# Substitutions in a minibinder against a bacterial MIP18 family-like protein

The site on this bacterial MIP18 family-like domain-containing protein posed a mixed chemical problem. It combined a helical stretch bearing positively charged arginines, a loop of prolines, acidic and nonpolar residues, and a helical patch rich in alanine and leucine. A binder had to cover the greasy surfaces while leaving the charged and polar groups beside them with partners or access to water. All structures and binding effects described here were predicted by computation, and none was measured.

Target sequence: MFGKKKKERTPLKEANEELFLKVVRSLRMVFDPEIPVNVYDLGLIYKIEIDEDNKVYLQITLTTPNCPEAERIPGNIQRAVQETEGVEDVDIELVFDPPWSRESMSTAALLALGLI

Starting binder, 94 residues: SNFGLYIPIMFLGLLYAALEDEDDEFVEDLLEDIVDVQEEFAEIAEKTKDKEKGRKILDVFKELVSELEERGPESMTPEKVKKYIKEIAKVLNQ

The binder's first helix reached the target's loop around P36, its patch around L111, and its R28. The binder's next loop and second helix met target R25, while its fourth helix lay against target L111. Each mutant was compared with the template, meaning the best design up to that point, and all substitutions were in the binder.

## I85->P

I85, in the fourth helix, rested against target L111. Proline was predicted to be very harmful. It still touched L111, but proline lacks a backbone amide hydrogen and probably disturbed the helix.

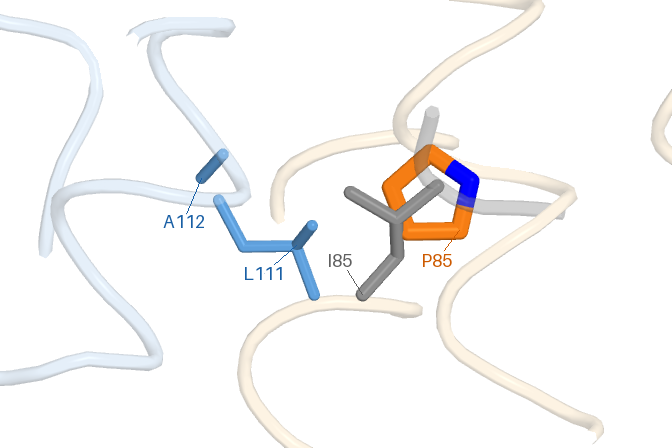
I85->P beside target L111 and A112, with the old side chain gray, the new one orange and the target's residues blue. In every panel, a dashed line is a polar contact in that particular model; the text follows the consensus of the predictions, so the two can differ.

## M10->F

M10, in the first helix, lay against F31 and P36 of the target loop. The phenylalanine mutant came out far behind in the prediction. The ring kept those contacts and added target V37, but it may have fitted the space less comfortably than flexible methionine.

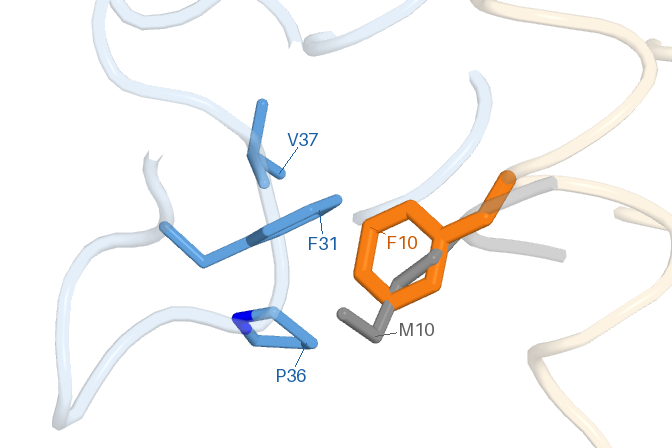
M10->F with target F31, P36 and V37.

## I9->L

I9, also in the first helix, covered target A112. Leucine was expected to hurt. It still met A112, but binder K86 lost contact with target L111, suggesting that moving the side chain's branch point altered how the helices sat on this patch.

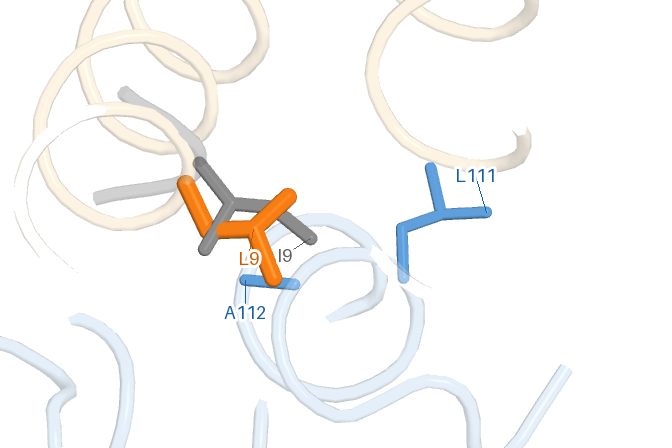
I9->L with target L111 and A112.

## D21->Y

D21, late in the first helix, formed a salt bridge with target R28. With tyrosine there, the binder was much less likely to bind, by the model. No reliable placement emerged, plausibly because a bulky neutral ring could not replace the arginine's charged partner.

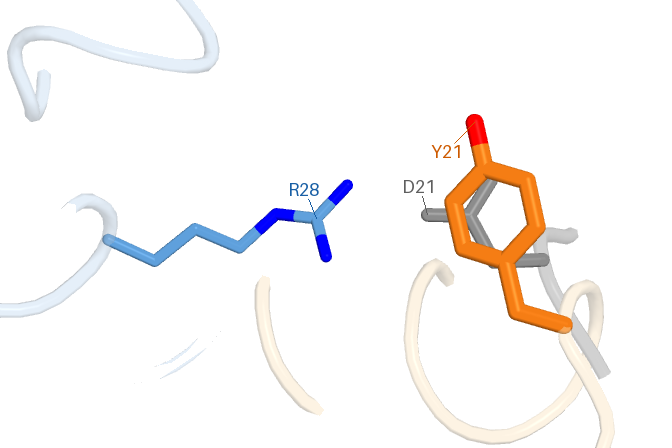
D21->Y with target R28.

## F3->Y and F26->N

F3, early in the first helix, lay along target P33, E34, I35 and P36, while F26 in the second helix leaned on target R25. Together the substitutions were predicted to be very harmful. The binder's position became uncertain, and this mutant alone could not show which change was responsible.

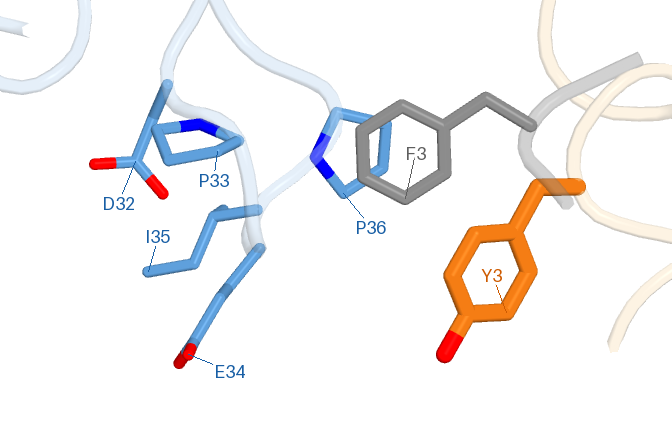
F3->Y, with the mutant laid onto the template's pose beside target D32, P33, E34, I35 and P36.

## I9->M and L14->W

I9 touched target A112, and L14, further along the first helix, touched target R28. The pair came out far behind in the prediction, with no dependable arrangement of the complex. Crowding by the large tryptophan was one possible cause, though neither substitution was tested alone.

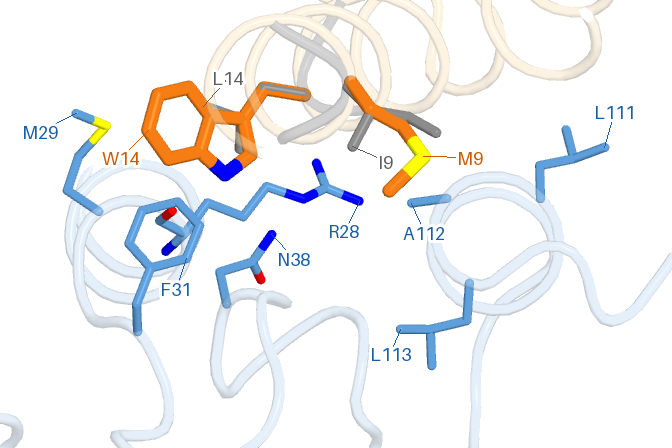
L14->W and I9->M, laid onto the template's pose near target residues including R28, F31, N38 and A112.

## Y16->V

Y16 reached from the first helix across target T107, A108 and L111. Valine was expected to hurt badly, and the model could not settle on a binding position. The short side chain probably could not span the patch that the ring had covered.

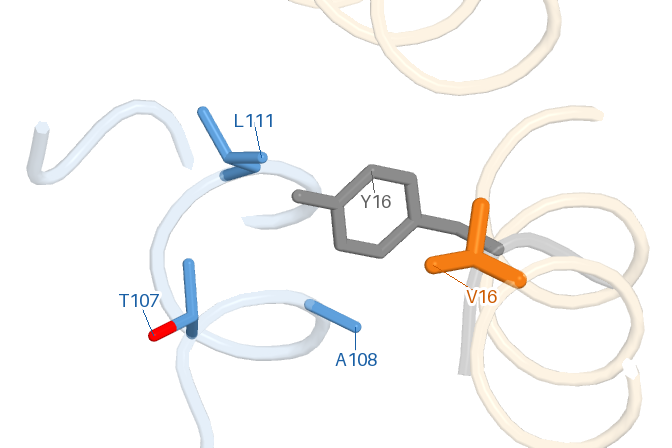
Y16->V with target T107, A108 and L111.

## M10->Q

M10 offered a nonpolar chain to target F31 and P36. Glutamine was predicted to be harmful. It kept both contacts and hydrogen-bonded to the P36 backbone, while binder L14 gained contact with target M29. The new bond may not have repaid the cost of taking an amide out of water.

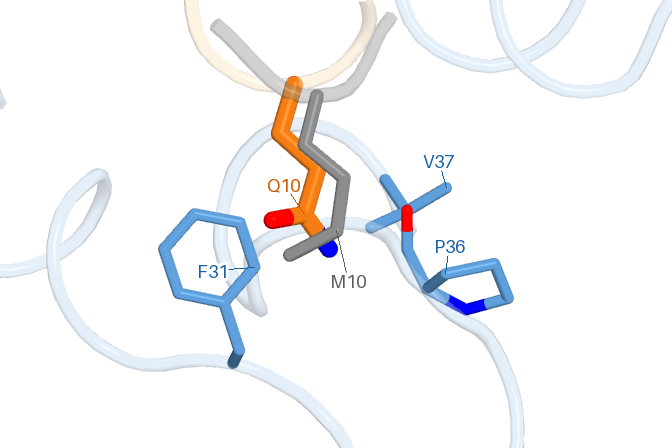
M10->Q with target F31, P36 and V37.

## F26->I

The ring of F26 rested on target R25. Isoleucine left the binder far less likely to bind, by the model, and without a trustworthy placement. A flat ring can lie along an arginine side chain, a fit that branched isoleucine presumably could not reproduce.

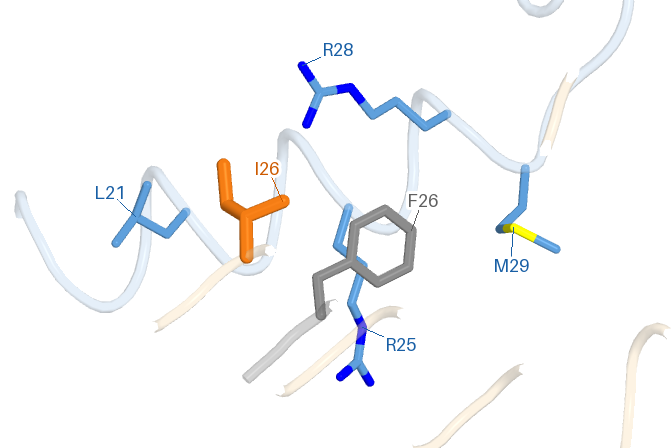
F26->I with target L21, R25, R28 and M29.

## K82->L

K82, in the fourth helix, lay against target L111. The leucine mutant came out far behind in the prediction. L82 only grazed L111, and binder Y16 lost its contacts with target T107, A108 and L111. Lysine's long chain may have helped seat this whole region in a way that a shorter, greasier residue could not.

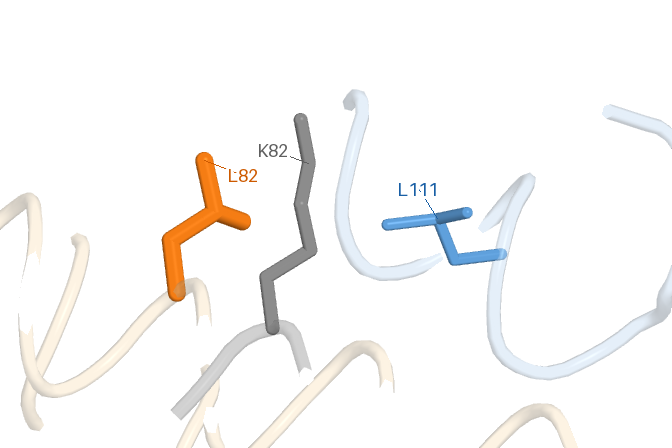
K82->L with target L111.

## F3->Y

F3, which ran along target P33 through P36, was now changed alone. Tyrosine was expected to help, and this mutant replaced the starting design as the template. Y3 hydrogen-bonded to the backbone of target D32 and stayed against P36, while binder L14 gained contact with target F31. The hydroxyl probably anchored the ring more precisely on the loop. This also pointed to F26->N as the likely problem in the earlier pair.

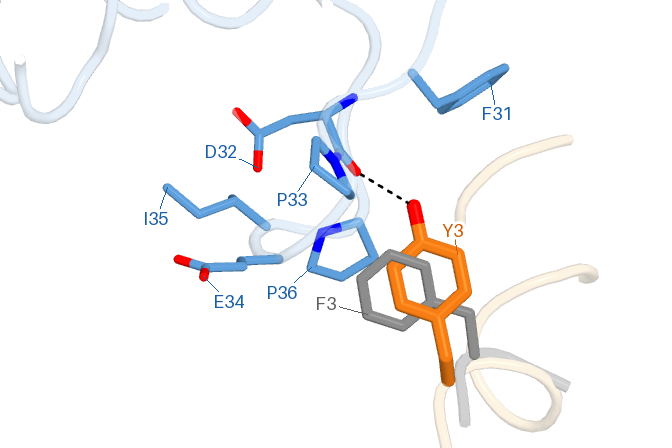
F3->Y with the target loop from F31 to P36.

## L14->T

In the new template, L14 touched target R28 and F31. Threonine came out ahead in the prediction and was carried forward with Y3. T14 traded those contacts for a hydrogen bond to target N38, and binder F26 gained contact with target R28. Either the bond or a closer fit around the smaller side chain could have explained the gain.

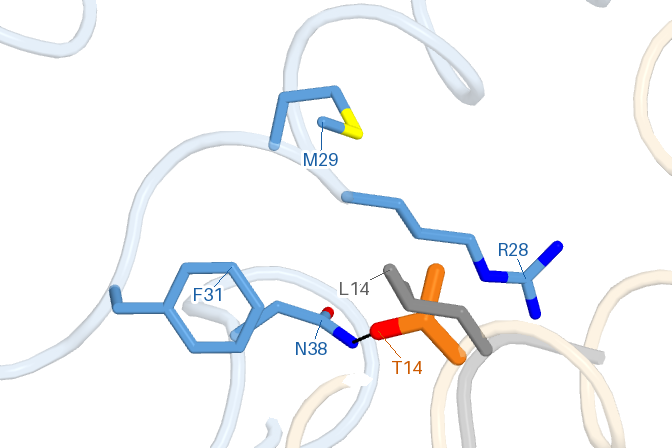
L14->T with target R28, M29, F31 and N38.

## Y3->W and D24->E

Y3 bonded to the backbone of target D32 and, in this template, touched P33 and P36. Binder D24, in the second helix, had no lasting target contact. The pair was predicted to be harmless but no improvement, and was not kept. W3 lost the hydrogen bond but spread along target D32 through P36, while E24 remained unengaged. Broader coverage may have offset the missing bond.

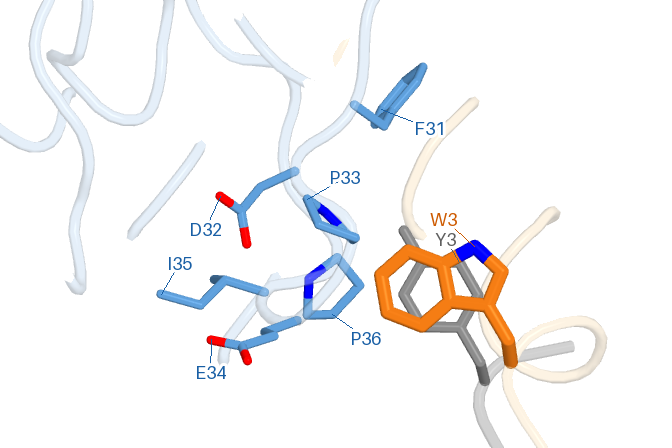
Y3->W with the target loop from F31 to P36.

## Y6->P and D23->N

Y6, in the first helix, rested on target P36, and D23 in the following loop formed a salt bridge with target R25. The combination was expected to hurt severely, and the binder could not be placed with confidence. Proline could have distorted the helix and asparagine removed a charge, but their effects could not be separated.

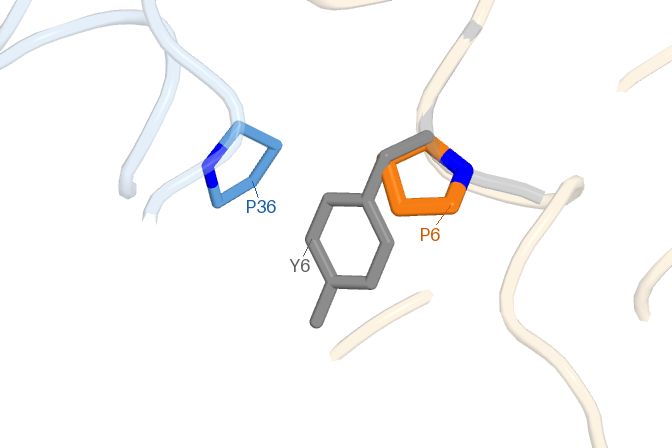
Y6->P, laid onto the template's pose beside target P36.

## T14->E

T14 hydrogen-bonded to target N38. Glutamate made binding much less likely, by the model, and left no reliable contacts to inspect. Despite target R28 nearby, a longer, charged side chain may have been hard to accommodate near target F31 and acidic D41.

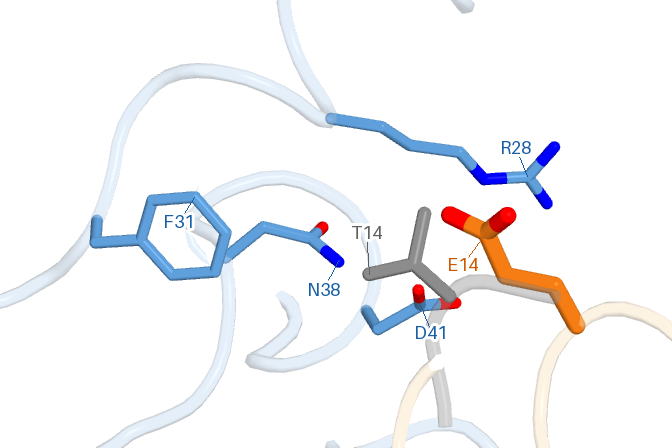
T14->E with target R28, F31, N38 and D41.

## F26->Y

In this template, F26 contacted target R25, R28 and M29. Tyrosine was predicted to be very harmful. The binder shifted, and Y26 met target L21 instead. Binder M10 left target F31 and P36 for D41, and binder T14 lost its bond to target N38, although Y3 gained contact with target F31 and a bond to the P33 backbone. The added hydroxyl apparently did not fit where the plain ring had sat.

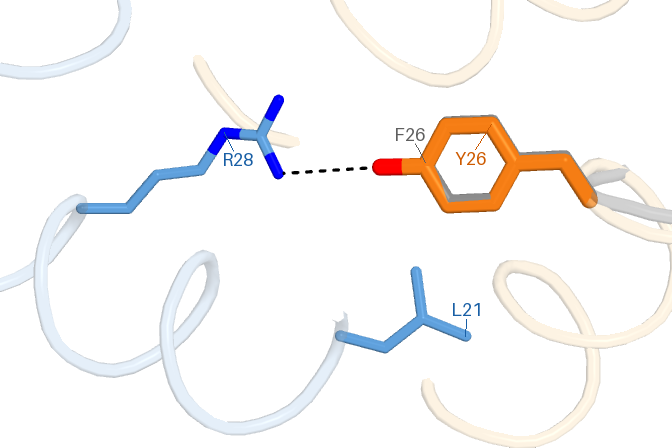
F26->Y near target L21 and R28, with the template laid onto the mutant's pose.

## M10->Y

M10 still sat against target F31 and P36 in the template. The tyrosine mutant fell far behind in the prediction, with no convincing bound arrangement. As with phenylalanine, a rigid ring was probably too bulky for this position.

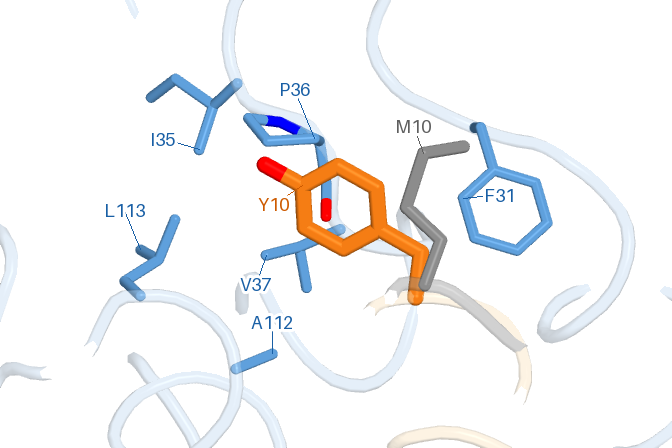
M10->Y, laid onto the template's pose near target residues including F31, P36, V37 and A112.

## G13->A and T14->V

G13, in the first helix, only brushed target A108, and its neighbor T14 bonded to target N38. The pair was predicted to be helpful and joined Y3 in the template. A13 settled against A108, and V14 exchanged the hydrogen bond for contact with target F31. Binder A17 gained contact with target R28, while F26 lost target M29.

Alanine may have filled a gap and steadied the helix, and valine offered a nonpolar version of threonine's shape. Neither could be credited alone, but the N38 bond appeared dispensable, suggesting that compact size mattered more at position 14.

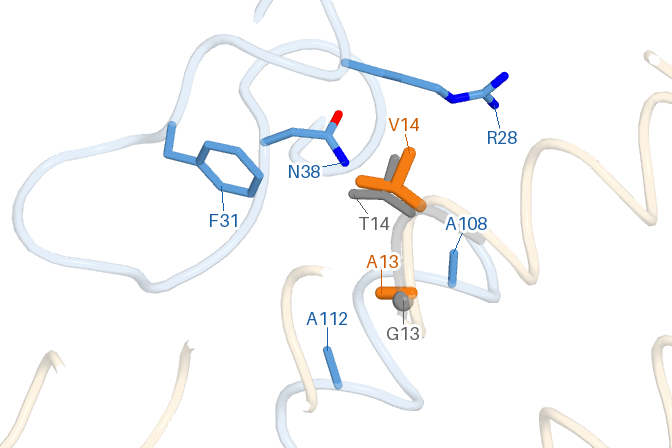
T14->V and G13->A with target R28, F31, N38, A108 and A112.

## K86->M

K86, in the fourth helix, touched target L111. Methionine came out about level in the prediction and was not kept. It preserved the contact, which suggested that a long, flexible chain served here with or without a charge.

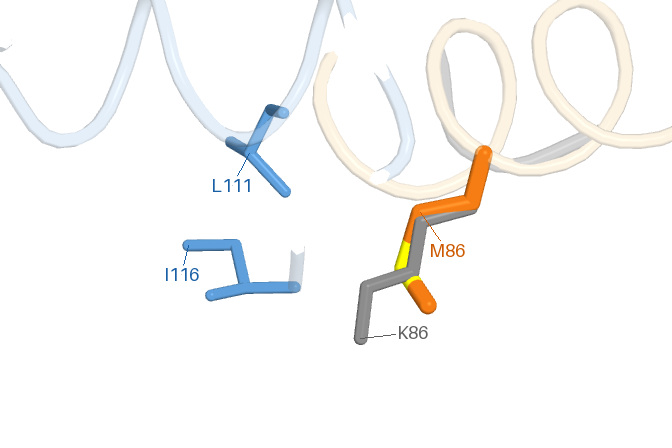
K86->M with target L111 and I116.

## The design with F3->Y, G13->A and L14->V

The best design carried Y3, A13 and V14, the last reached by way of threonine. It came out far ahead of the starting binder in the prediction, and its interface was modelled with confidence.

Final sequence: SNYGLYIPIMFLAVLYAALEDEDDEFVEDLLEDIVDVQEEFAEIAEKTKDKEKGRKILDVFKELVSELEERGPESMTPEKVKKYIKEIAKVLNQ

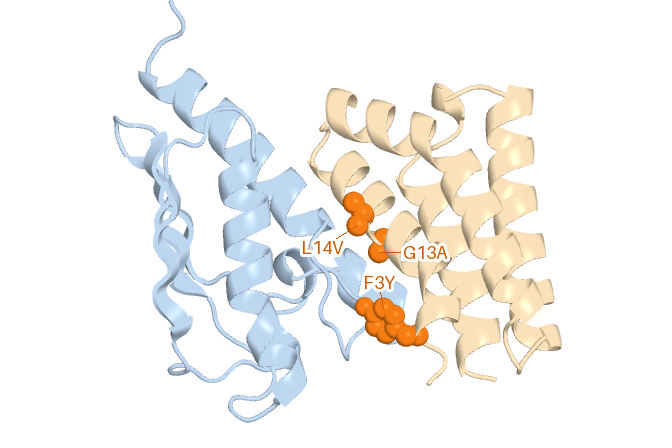
The final complex, with the target pale blue, the binder pale orange and the side chains that differ from the start as orange spheres.

## What the predictions favored

Against the target loop, the predictions favored aromatic residues at binder positions 3 and 6 and a flexible nonpolar chain at 10. Tyrosine at 3 reached the backbone of target D32, and tryptophan appeared tolerable. Y6 covered target P36, though it was never changed alone. Methionine at 10 outperformed glutamine and, by a wide margin, the aromatic replacements. Position 14 did best with a compact, uncharged residue, either threonine or valine alongside A13.

At the target's arginines, the favored design placed acidic D21 by R28, and D23 and E25 by R25, although only D21 was tested individually. Small A17 also lay against target R28. Position 26 favored phenylalanine, with even tyrosine predicted to cost a great deal.

On the patch around target L111, the predictions favored binder I9, a small A13 and the broad ring of Y16, backed by K82, I85 and a long side chain at 86. Across the interface, they argued against proline in the contacting helices, bulky rings at 10 and probably 14, a polar amide at 10, a negative charge at 14, and shorter branched replacements for Y16, F26 or K82.